Designing a minibinder against a helical face of TolC

A helical surface that mixes greasy and charged side chains poses a chemical problem: a binder has to cover the nonpolar atoms without stranding the neighbouring charges away from water or a partner. The site here was such a surface on the type I secretion protein TolC from Pseudomonadota, and the binder was an 80-residue helical miniprotein. All structures and binding changes below were predicted by computation, and none was observed in an experiment.

Target sequence: MQGAFNHNVSAAAQSADGSQRFSGAIDGTSLALSINIPLYSGGAVQARRRAAEYDVVAQQEALNLTRRQTTQDVRNAFRRVNTDALVIAQRQQAITSAQSALDAIEVGYEVGTRNIVDVLQARQQLFIALRNYSDAKYNYVMDTLLLKQITGLLTPQDIIDLNQWLEEEPVTAAP

Starting binder sequence: DDEEDEAFLEAALELMKEVFGMSDEDAELFKKLVEEKAEKNGGITIMEILQKLLKLFAEFEAEPPEDPKTAIEKVAEALA

Co-folded model of the target and the binder:
């Protein structure tokens, strides 16, 4: 594993081939730790450069682990937002059903086949459906905002990988 | 970071306009309330303020307050 990151830094250093070294392509917190080491600088400079390179590699590995965890959290959050959107549609249908039932019961009350208790019970069911609909919209907004917050931690490469995952994810996996 | 927080708040307001049908005027008032609370109380994040207000807004949609004074009092309680 060290070969991959040292290879990236070492390849930049080797391309300078003892005159100048550049490692500005190291991702993460490299902080312009690009080391320009002339080959003729002597061994002491080379030893300090190697120690700095090992520190950069260790920081890069910790950052890469964090990025993989964040990408998985984004995928899970995206699935949750998709589920929330479906729940909104389900709650809307429940409102329509509760409204139709109320309308029918109100007609029955007007013609004397239903009493006021029947009407009040039907209105309570409509209120419950309206409350569930508002709650579903709240959850969708909150989960969408959480998704946006998490995606603010992504690199451009993470966004590219996520977009590819979205194109491959079948909609039938959502409830 | 102030610029990230402002961009996030703007995205939240646009989403609320789409999902809850909030008017542009109400969204600006909502924005001012969030910014004032976050400035006066550095121990609370913009997300936490948004969560409290969104929950209250969902409750208002389901059970509209009787008058604007009652609505203002409930907003003040939620932000307290």
């Amino acid at each position: 594993m060290q070969g991959a990151f040292n290879h990236n830094v070492s390849a930049a250093a080797q391309s300078a081939d003892g005159s100048q070294r550049f490692s500005g392509a190291i991702d993460g917190t490299s902080l312009a730790l690009s080391i320009n080491i002339p080959l003729y600088s002597g061994g002491a400079v080379q030893a300090r450069r190697r120690a700095a390179e090992y520190d950069v590699v260790a920081q890069q590995e910790a950052l890469n682990l964090t990025r993989r965890q964040t990408t998985q959290d984004v995928r899970n959050a995206f699935r949750r937002v998709n589920t929330d959107a479906l729940v909104i549609a389900q709650r809307q249908q429940a409102i329509t059903s509760a409204q139709s039932a109320l309308d029918a019961i109100e007609v029955g009350y007007e013609v004397g086949t239903r009493n006021i208790v029947d009407v009040l019970q039907a209105r309570q069911q409509l209120f419950i459906a309206l409350r569930n609909y508002s709650d579903a919209k709240y959850n969708y907004v909150m989960d969408t905002l959480l998704l946006k917050q998490i995606t603010g931690l992504l690199t451009p490469q993470d966004i590219i990988d996520l977009n590819q995952w979205l194109e491959e994810e079948p909609v039938t996996a959502a409830p | 970071d102030d610029e990230e927080d402002e961009a996030f708040l703007e995205a939240a307001l646009e989403l609320m306009k789409e999902v809850f049908g909030m008017s542009d005027e109400d969204a600006e008032l909502f924005k001012k309330l969030v910014e004032e609370k976050a400035e006066k109380n550095g121990g609370i994040t913009i997300m936490e303020i948004l969560q409290k207000l969104l929950k209250l807004f969902a409750e208002f949609e389901a059970e509209p307050p009787e008058d604007p004074k009652t609505a203002i009092e409930k907003v003040a309680e939620a932000l307290a």

At the start, binder helix 1 laid Phe8, Ala11, Ala12, Leu15, Val19 and Phe20 along the target between Lys137 and Gln149. Helix 3 and the following loop ran from binder Met47, against target Leu145 and Leu146, to binder Glu63, against target Phe127. All mutations were in the binder, and each mutant was built on the best design so far.

1. When V19A+A38K+L54V was introduced, the predicted complex was tighter. In helix 1, Val19 had rested on target Lys137, Tyr140 and Val141, whereas Ala19 made a backbone hydrogen bond to Lys137. In helix 3, Val54 kept leucine's contacts with target Tyr138, Val141 and Met142, while position 38 in helix 2 stayed off the interface. The binder shifted and its Met16 reached target Val141, so smaller side chains may have let the helices settle better. All three mutations were carried forward.

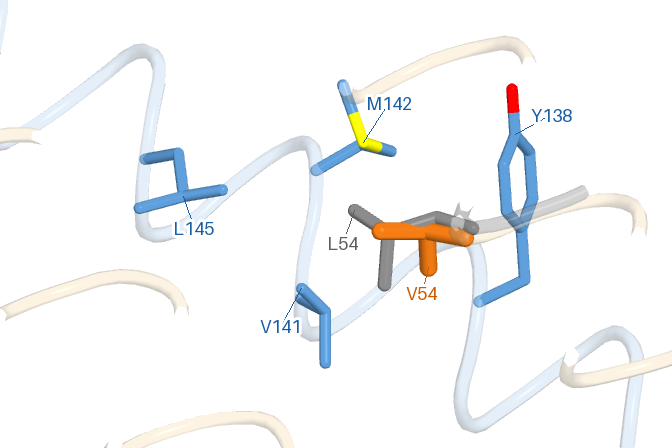
L54V beside target Tyr138, Val141 and Met142, with the old side chain gray, the new one orange and target residues blue. Only one of the repeated predictions is pictured each time, with dashes for its possible hydrogen bonds; the text counts only contacts that most of the models share.

2. Under A12I+L15M+E61Y+E63Q, the computed affinity moved sharply downward, and the binder could not be placed reliably. Ala12 and Leu15 had covered the patch around target Leu145, and Glu63 had only grazed target Arg131. Glu61 had made a hydrogen bond to target Ser134 and a salt bridge to Lys137. Crowding of the patch and loss of that charge pair were both plausible causes.

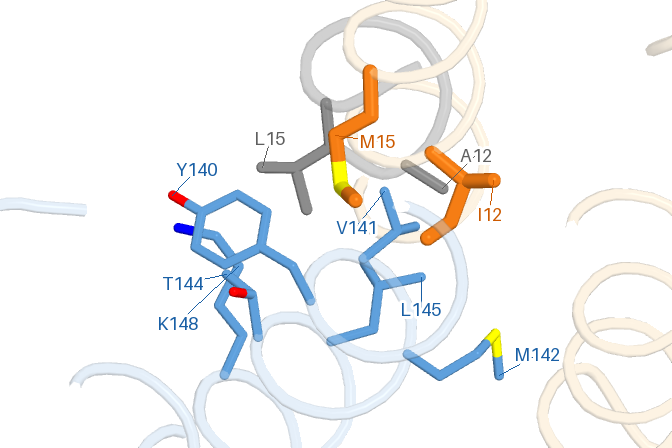
L15M and A12I near target Val141, Thr144 and Leu145.

3. The I49T+A58V+A62D mutant was predicted to lose much of its affinity and gave no dependable bound structure. In helix 3, Ala58 had sat against target Ser134 with a backbone hydrogen bond, and Ala62 against target Arg131. Such close approaches may leave little room for larger groups. Ile49 had no lasting target contact, though a polar replacement could have disturbed the fold.

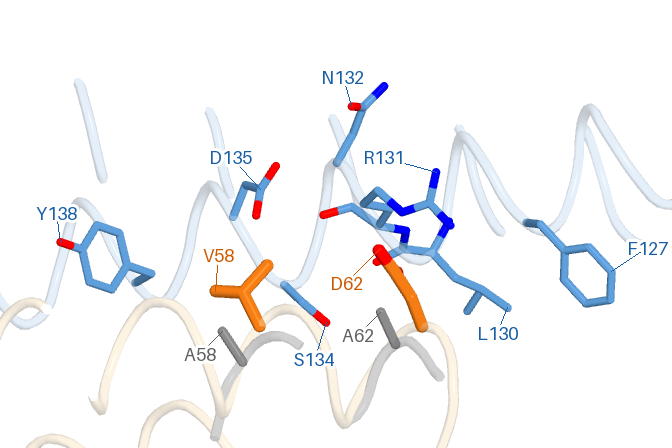
A58V and A62D near target Arg131, Ser134 and Asp135.

4. With K37A+E59D introduced, the modelled complex was tighter. Glu59 in helix 3 had no steady partner, but the shorter Asp59 formed a salt bridge with target Arg131, despite lying near the like charge of target Asp135. Position 37 stayed off the interface. The new ion pair was a likely contributor, although the binder also docked differently and neither mutation was tested alone. Both were kept.

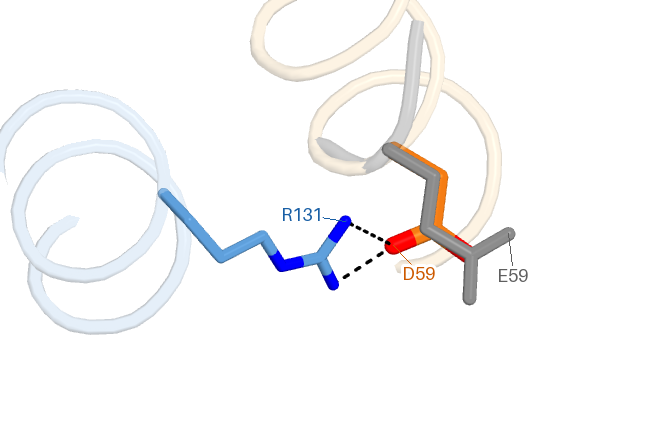
E59D beside target Arg131.

5. Under F20M+D26M, the predicted affinity fell steeply, leaving the binding geometry uncertain. Phe20 in helix 1 had leaned on target Lys137, while Asp26 in helix 2 had no regular contact. A flexible methionine may have been a poor substitute for a flat, rigid ring.

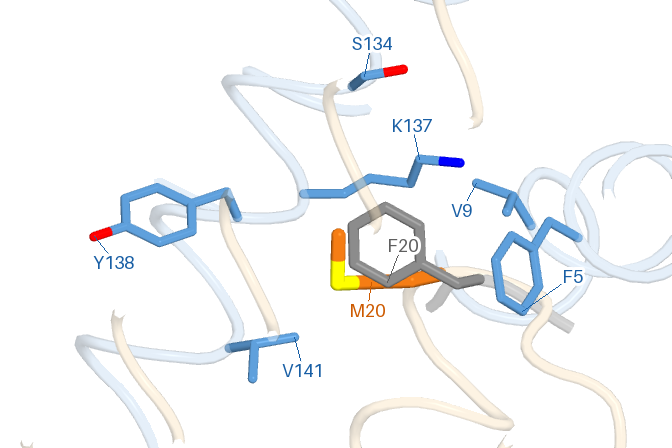
F20M near target Lys137, Tyr138 and Val141.

6. The E18D+Q51D+F57Y+F60Y mutant gained predicted affinity. Asp51, like the glutamine before it, hydrogen-bonded to target Tyr138 and lay against Met142. Position 18 traded a glancing contact with target Asn8 for one with Tyr140, and positions 57 and 60 stayed off the interface. As the binder shifted, its Pro64 met target Phe127 and its Ala19 lost its hold on target Lys137. These contacts did not single out a cause. All four mutations were carried forward.

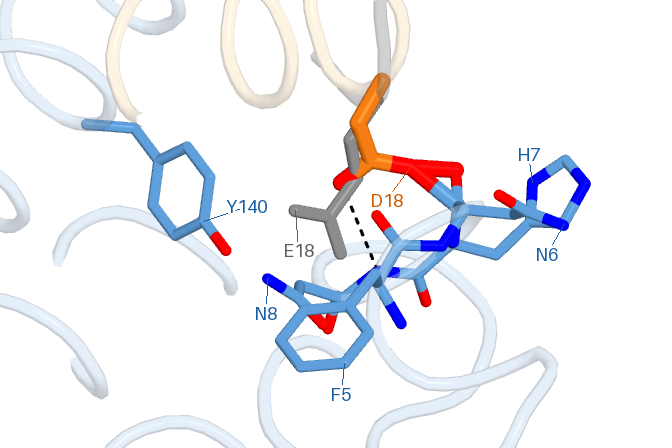
E18D near target Asn8 and Tyr140.

7. When A19R+A58K+E61I was introduced, the computed complex was far weaker, with no trustworthy placement. Ala19 had lain at the edge of target Lys137, Ala58 against Ser134, and Glu61 had bonded to both. Adding long cations while removing the acid probably made the surroundings of the target lysine crowded and repulsive.

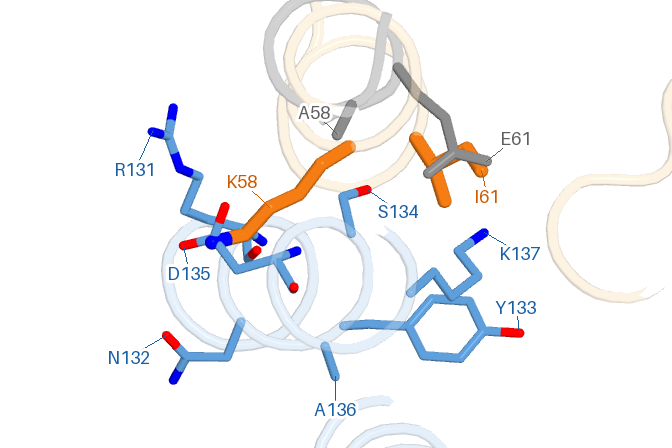
E61I and A58K near target Ser134, Asp135 and Lys137.

8. Under E3W+D18E+A19V+D59F, the predicted affinity moved downward. Val19 regained contact with target Lys137, Tyr140 and Val141, but Trp3, Glu18 and Phe59 found no steady partner. The salt bridge from Asp59 to target Arg131 was gone, and a shift also separated binder Lys55 from target Asp135 and binder Pro64 from target Phe127. Those losses seemed to outweigh the recovered packing.

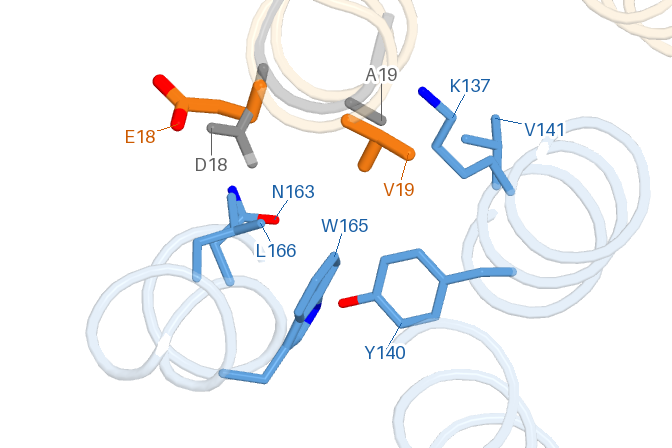
A19V and D18E near target Lys137, Tyr140 and Val141.

9. The F8Y+M16E mutant suffered a large loss of predicted affinity and could not be docked with confidence. In helix 1, Phe8 had lain against target Lys148 and Gln149, and Met16 against target Val141. A carboxylate beside valine would be costly to strip of water, and the added hydroxyl at position 8 may also have fitted poorly.

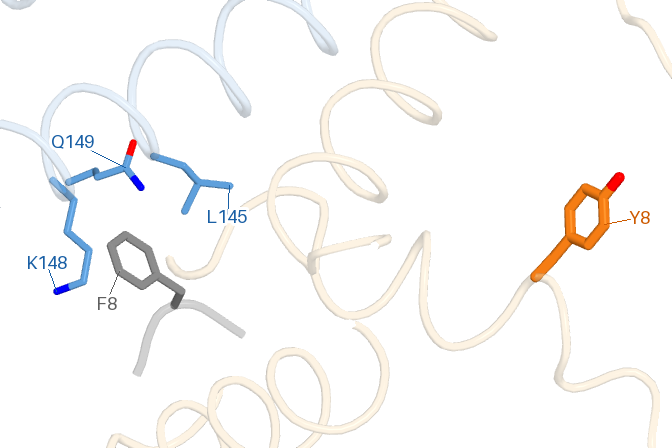
F8Y near target Leu145, Lys148 and Gln149.

10. With E3F+D51M in place, the modelled complex was weaker. Met51 still touched target Met142, but its hydrogen bond to Tyr138 was now a backbone one. Binder Phe8 also lost target Lys148, and binder Val54 lost target Val141. A polar side chain may suit position 51 better, although an indirect cost from Phe3, which stayed off the interface, could not be excluded.

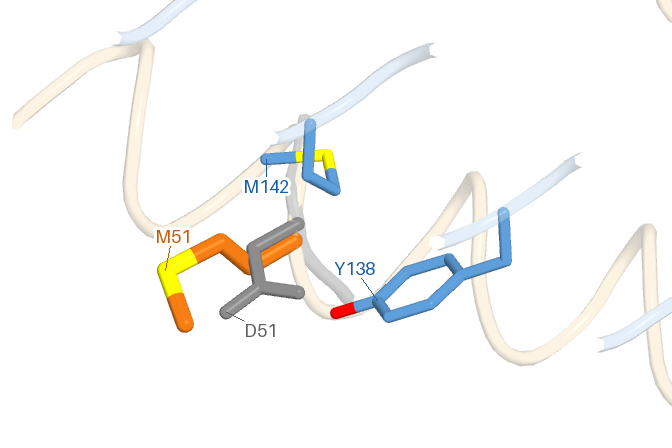
D51M beside target Tyr138 and Met142.

11. Under D18A+L50R+K55H+A58E, the computed affinity dropped greatly, and no reliable complex emerged. Lys55 in helix 3 had paired with target Asp135 and lain on Tyr138, a double role that a mostly neutral histidine would struggle to fill. Leu50, which had skimmed target Met142 and Leu145, and Ala58, against target Ser134, both became charged. Any of these could have hurt, whereas Asp18 had only brushed target Tyr140.

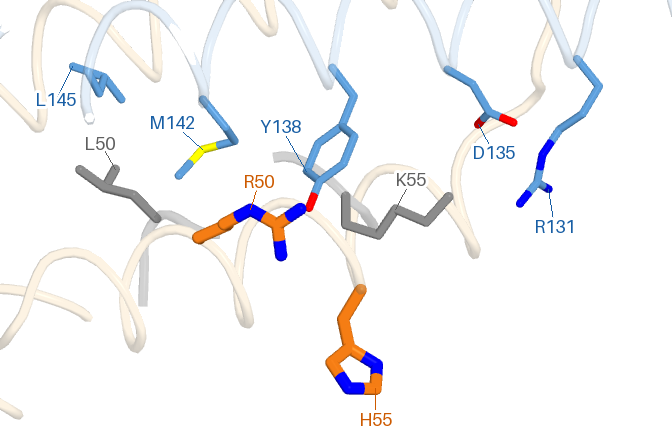
K55H and L50R near target Asp135, Tyr138, Met142 and Leu145.

12. The D1W+K55L mutant was predicted to lose a great deal of affinity, and its placement was unresolved. Terminal Asp1 had no steady target contact, which pointed toward position 55. Leucine removed a positive charge near target Arg131 but could not pair with target Asp135, suggesting that the lysine's attraction outweighed its repulsion.

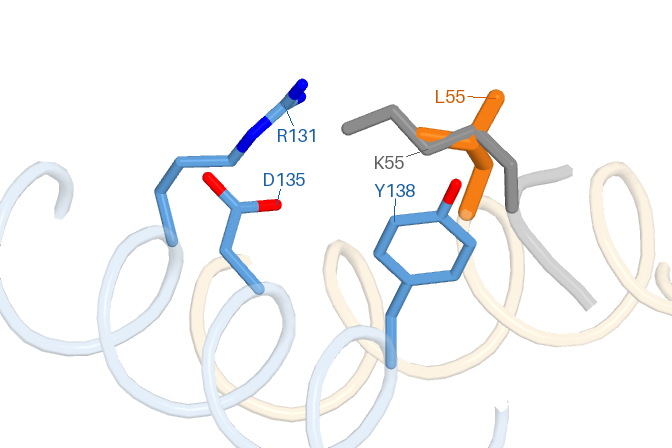
K55L near target Arg131, Asp135 and Tyr138.

13. When F8V+A62K was introduced, the predicted complex was much weaker. Val8 gave up the ring's contacts with target Lys148 and Gln149 and only grazed Leu145. Lys62 scarcely reached target Ser134, whereas alanine had sat on Arg131. The binder shifted, its Met16 and Phe20 left target Val141, and Phe20 also left target Tyr138. Lost bulk at one end and like charges at the other may have unseated the middle.

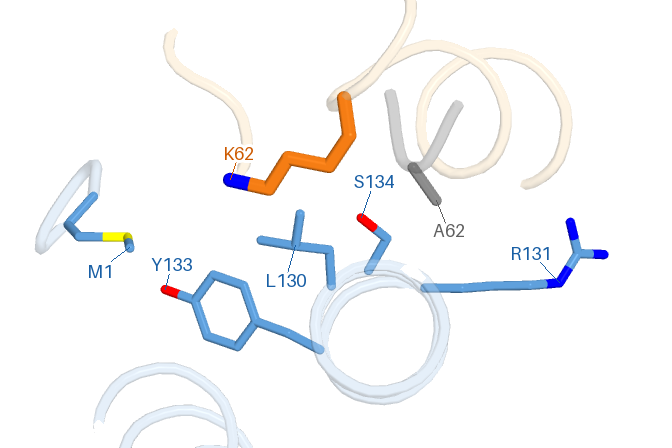
A62K near target Leu130, Arg131 and Ser134.

14. Under E3K+F20P+K55F, the modelled affinity moved far downward, with no credible docking. Phe20 had covered target Lys137, Tyr138 and Val141, and proline would both remove that cover and strain helix 1. Phe55, like histidine and leucine earlier, could not be expected to replace the salt bridge to target Asp135. Glu3 had been off the interface.

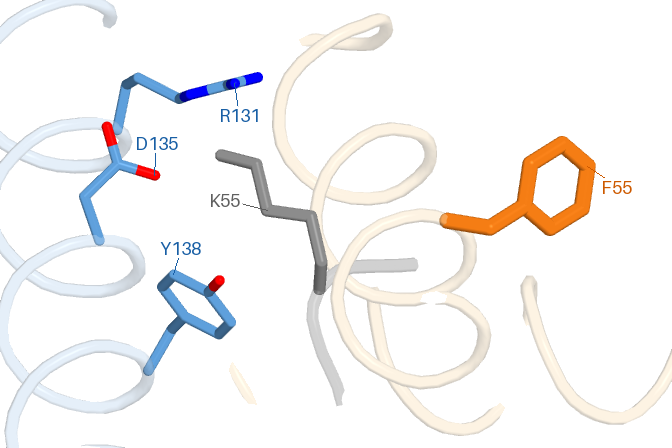
K55F near target Arg131, Asp135 and Tyr138.

15. The D18E+A19V+P64N mutant roughly kept the predicted affinity of the best design so far and was not adopted. Val19 again rested on target Lys137, Tyr140 and Val141, while Glu18 lost a faint contact with Tyr140. In the binder loop, Asn64 let go of target Phe127 as Pro65 found target Leu130. Gains and losses may have cancelled. The result also suggested that D18E+A19V was not the main fault in mutant 8.

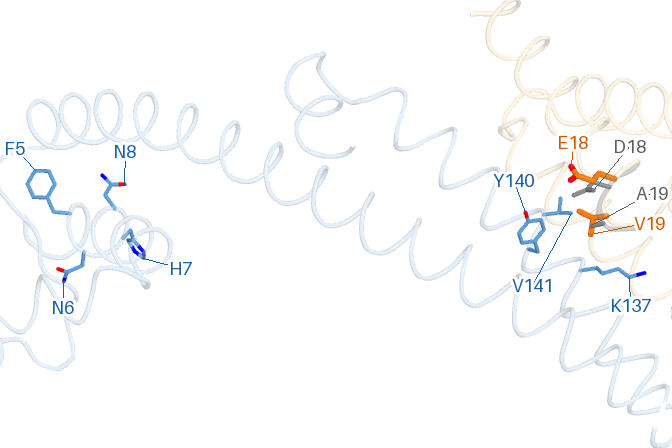
A19V and D18E near target Asn8, Lys137, Tyr140 and Val141.

16. With F8Y+E61R introduced, the computed complex was far weaker. Tyr8 no longer held target Lys148 and Gln149, and Arg61 lost the bonds to target Ser134 and Lys137. The binder shifted, pulling its Phe20 off target Tyr138 and Val141 and its Ala58 off target Ser134. Charge reversal opposite a lysine was a likely cause, but both mutants carrying F8Y had fared badly.

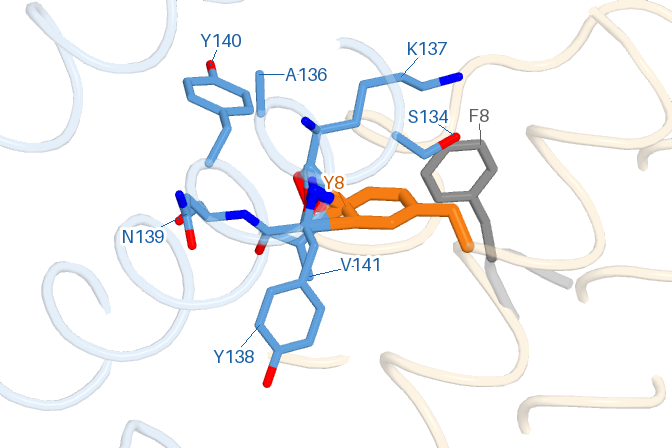
F8Y with target Lys137, Tyr138, Tyr140 and Val141.

17. Under E3D+D18E+V54K+E61L, the predicted affinity fell sharply, and the bound arrangement was uncertain. The mutations at positions 3 and 18 were conservative and peripheral. Val54, however, had nestled among target Tyr138, Val141 and Met142, where lysine would probably bury a charge. Leu61 could supply neither of glutamate's bonds to target Ser134 and Lys137.

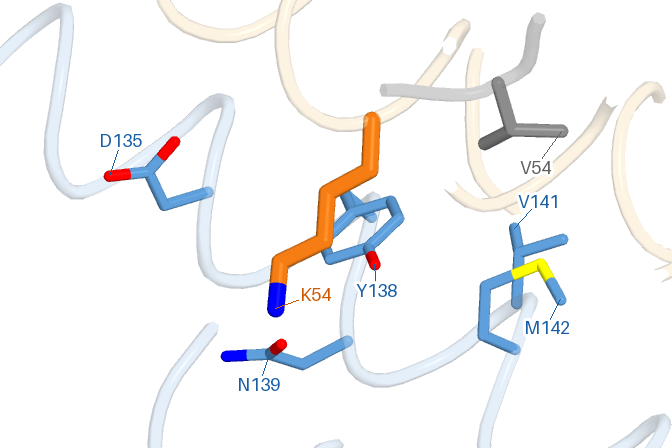
V54K near target Tyr138, Val141 and Met142.

The best design overall was mutant 6, which carried E18D+V19A+K37A+A38K+Q51D+L54V+F57Y+E59D+F60Y relative to the start. It was predicted to bind far better than the starting design, with a confidently modelled interface.

Final binder sequence: DDEEDEAFLEAALELMKDAFGMSDEDAELFKKLVEEAKEKNGGITIMEILDKLVKLYADYEAEPPEDPKTAIEKVAEALA

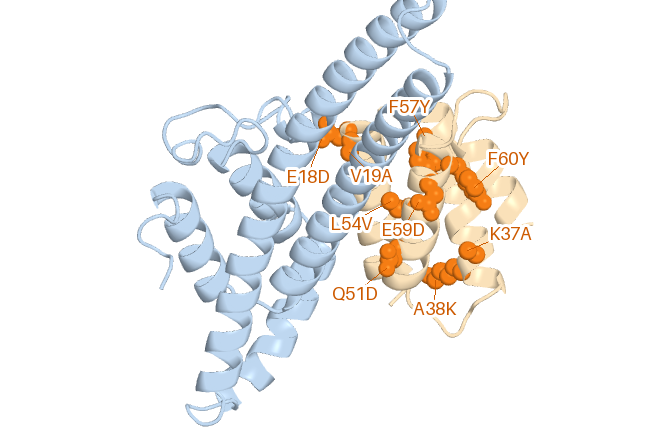
The whole final complex, with the target pale blue, the binder pale orange and side chains that differ from the start as orange spheres.

The predictions favored a nonpolar centre over target Tyr138, Val141, Met142 and Leu145, supplied by binder Ala12, Leu15, Met16, Phe20, Met47 and Val54, with Phe8 extending the cover to target Lys148 and Gln149. Around it they favored matched polar partners: binder Asp51 for target Tyr138, Lys55 for target Asp135, Asp59 for target Arg131, and Glu61 for target Ser134 and Lys137. Alanine suited binder positions 58 and 62, while position 19 accepted alanine or valine. Because mutations always came in groups, these preferences remained inferences. The predictions argued against putting charge in the nonpolar centre, enlarging Ala58 or Ala62, replacing Phe8 or Phe20, and removing the binder charges that paired with the target.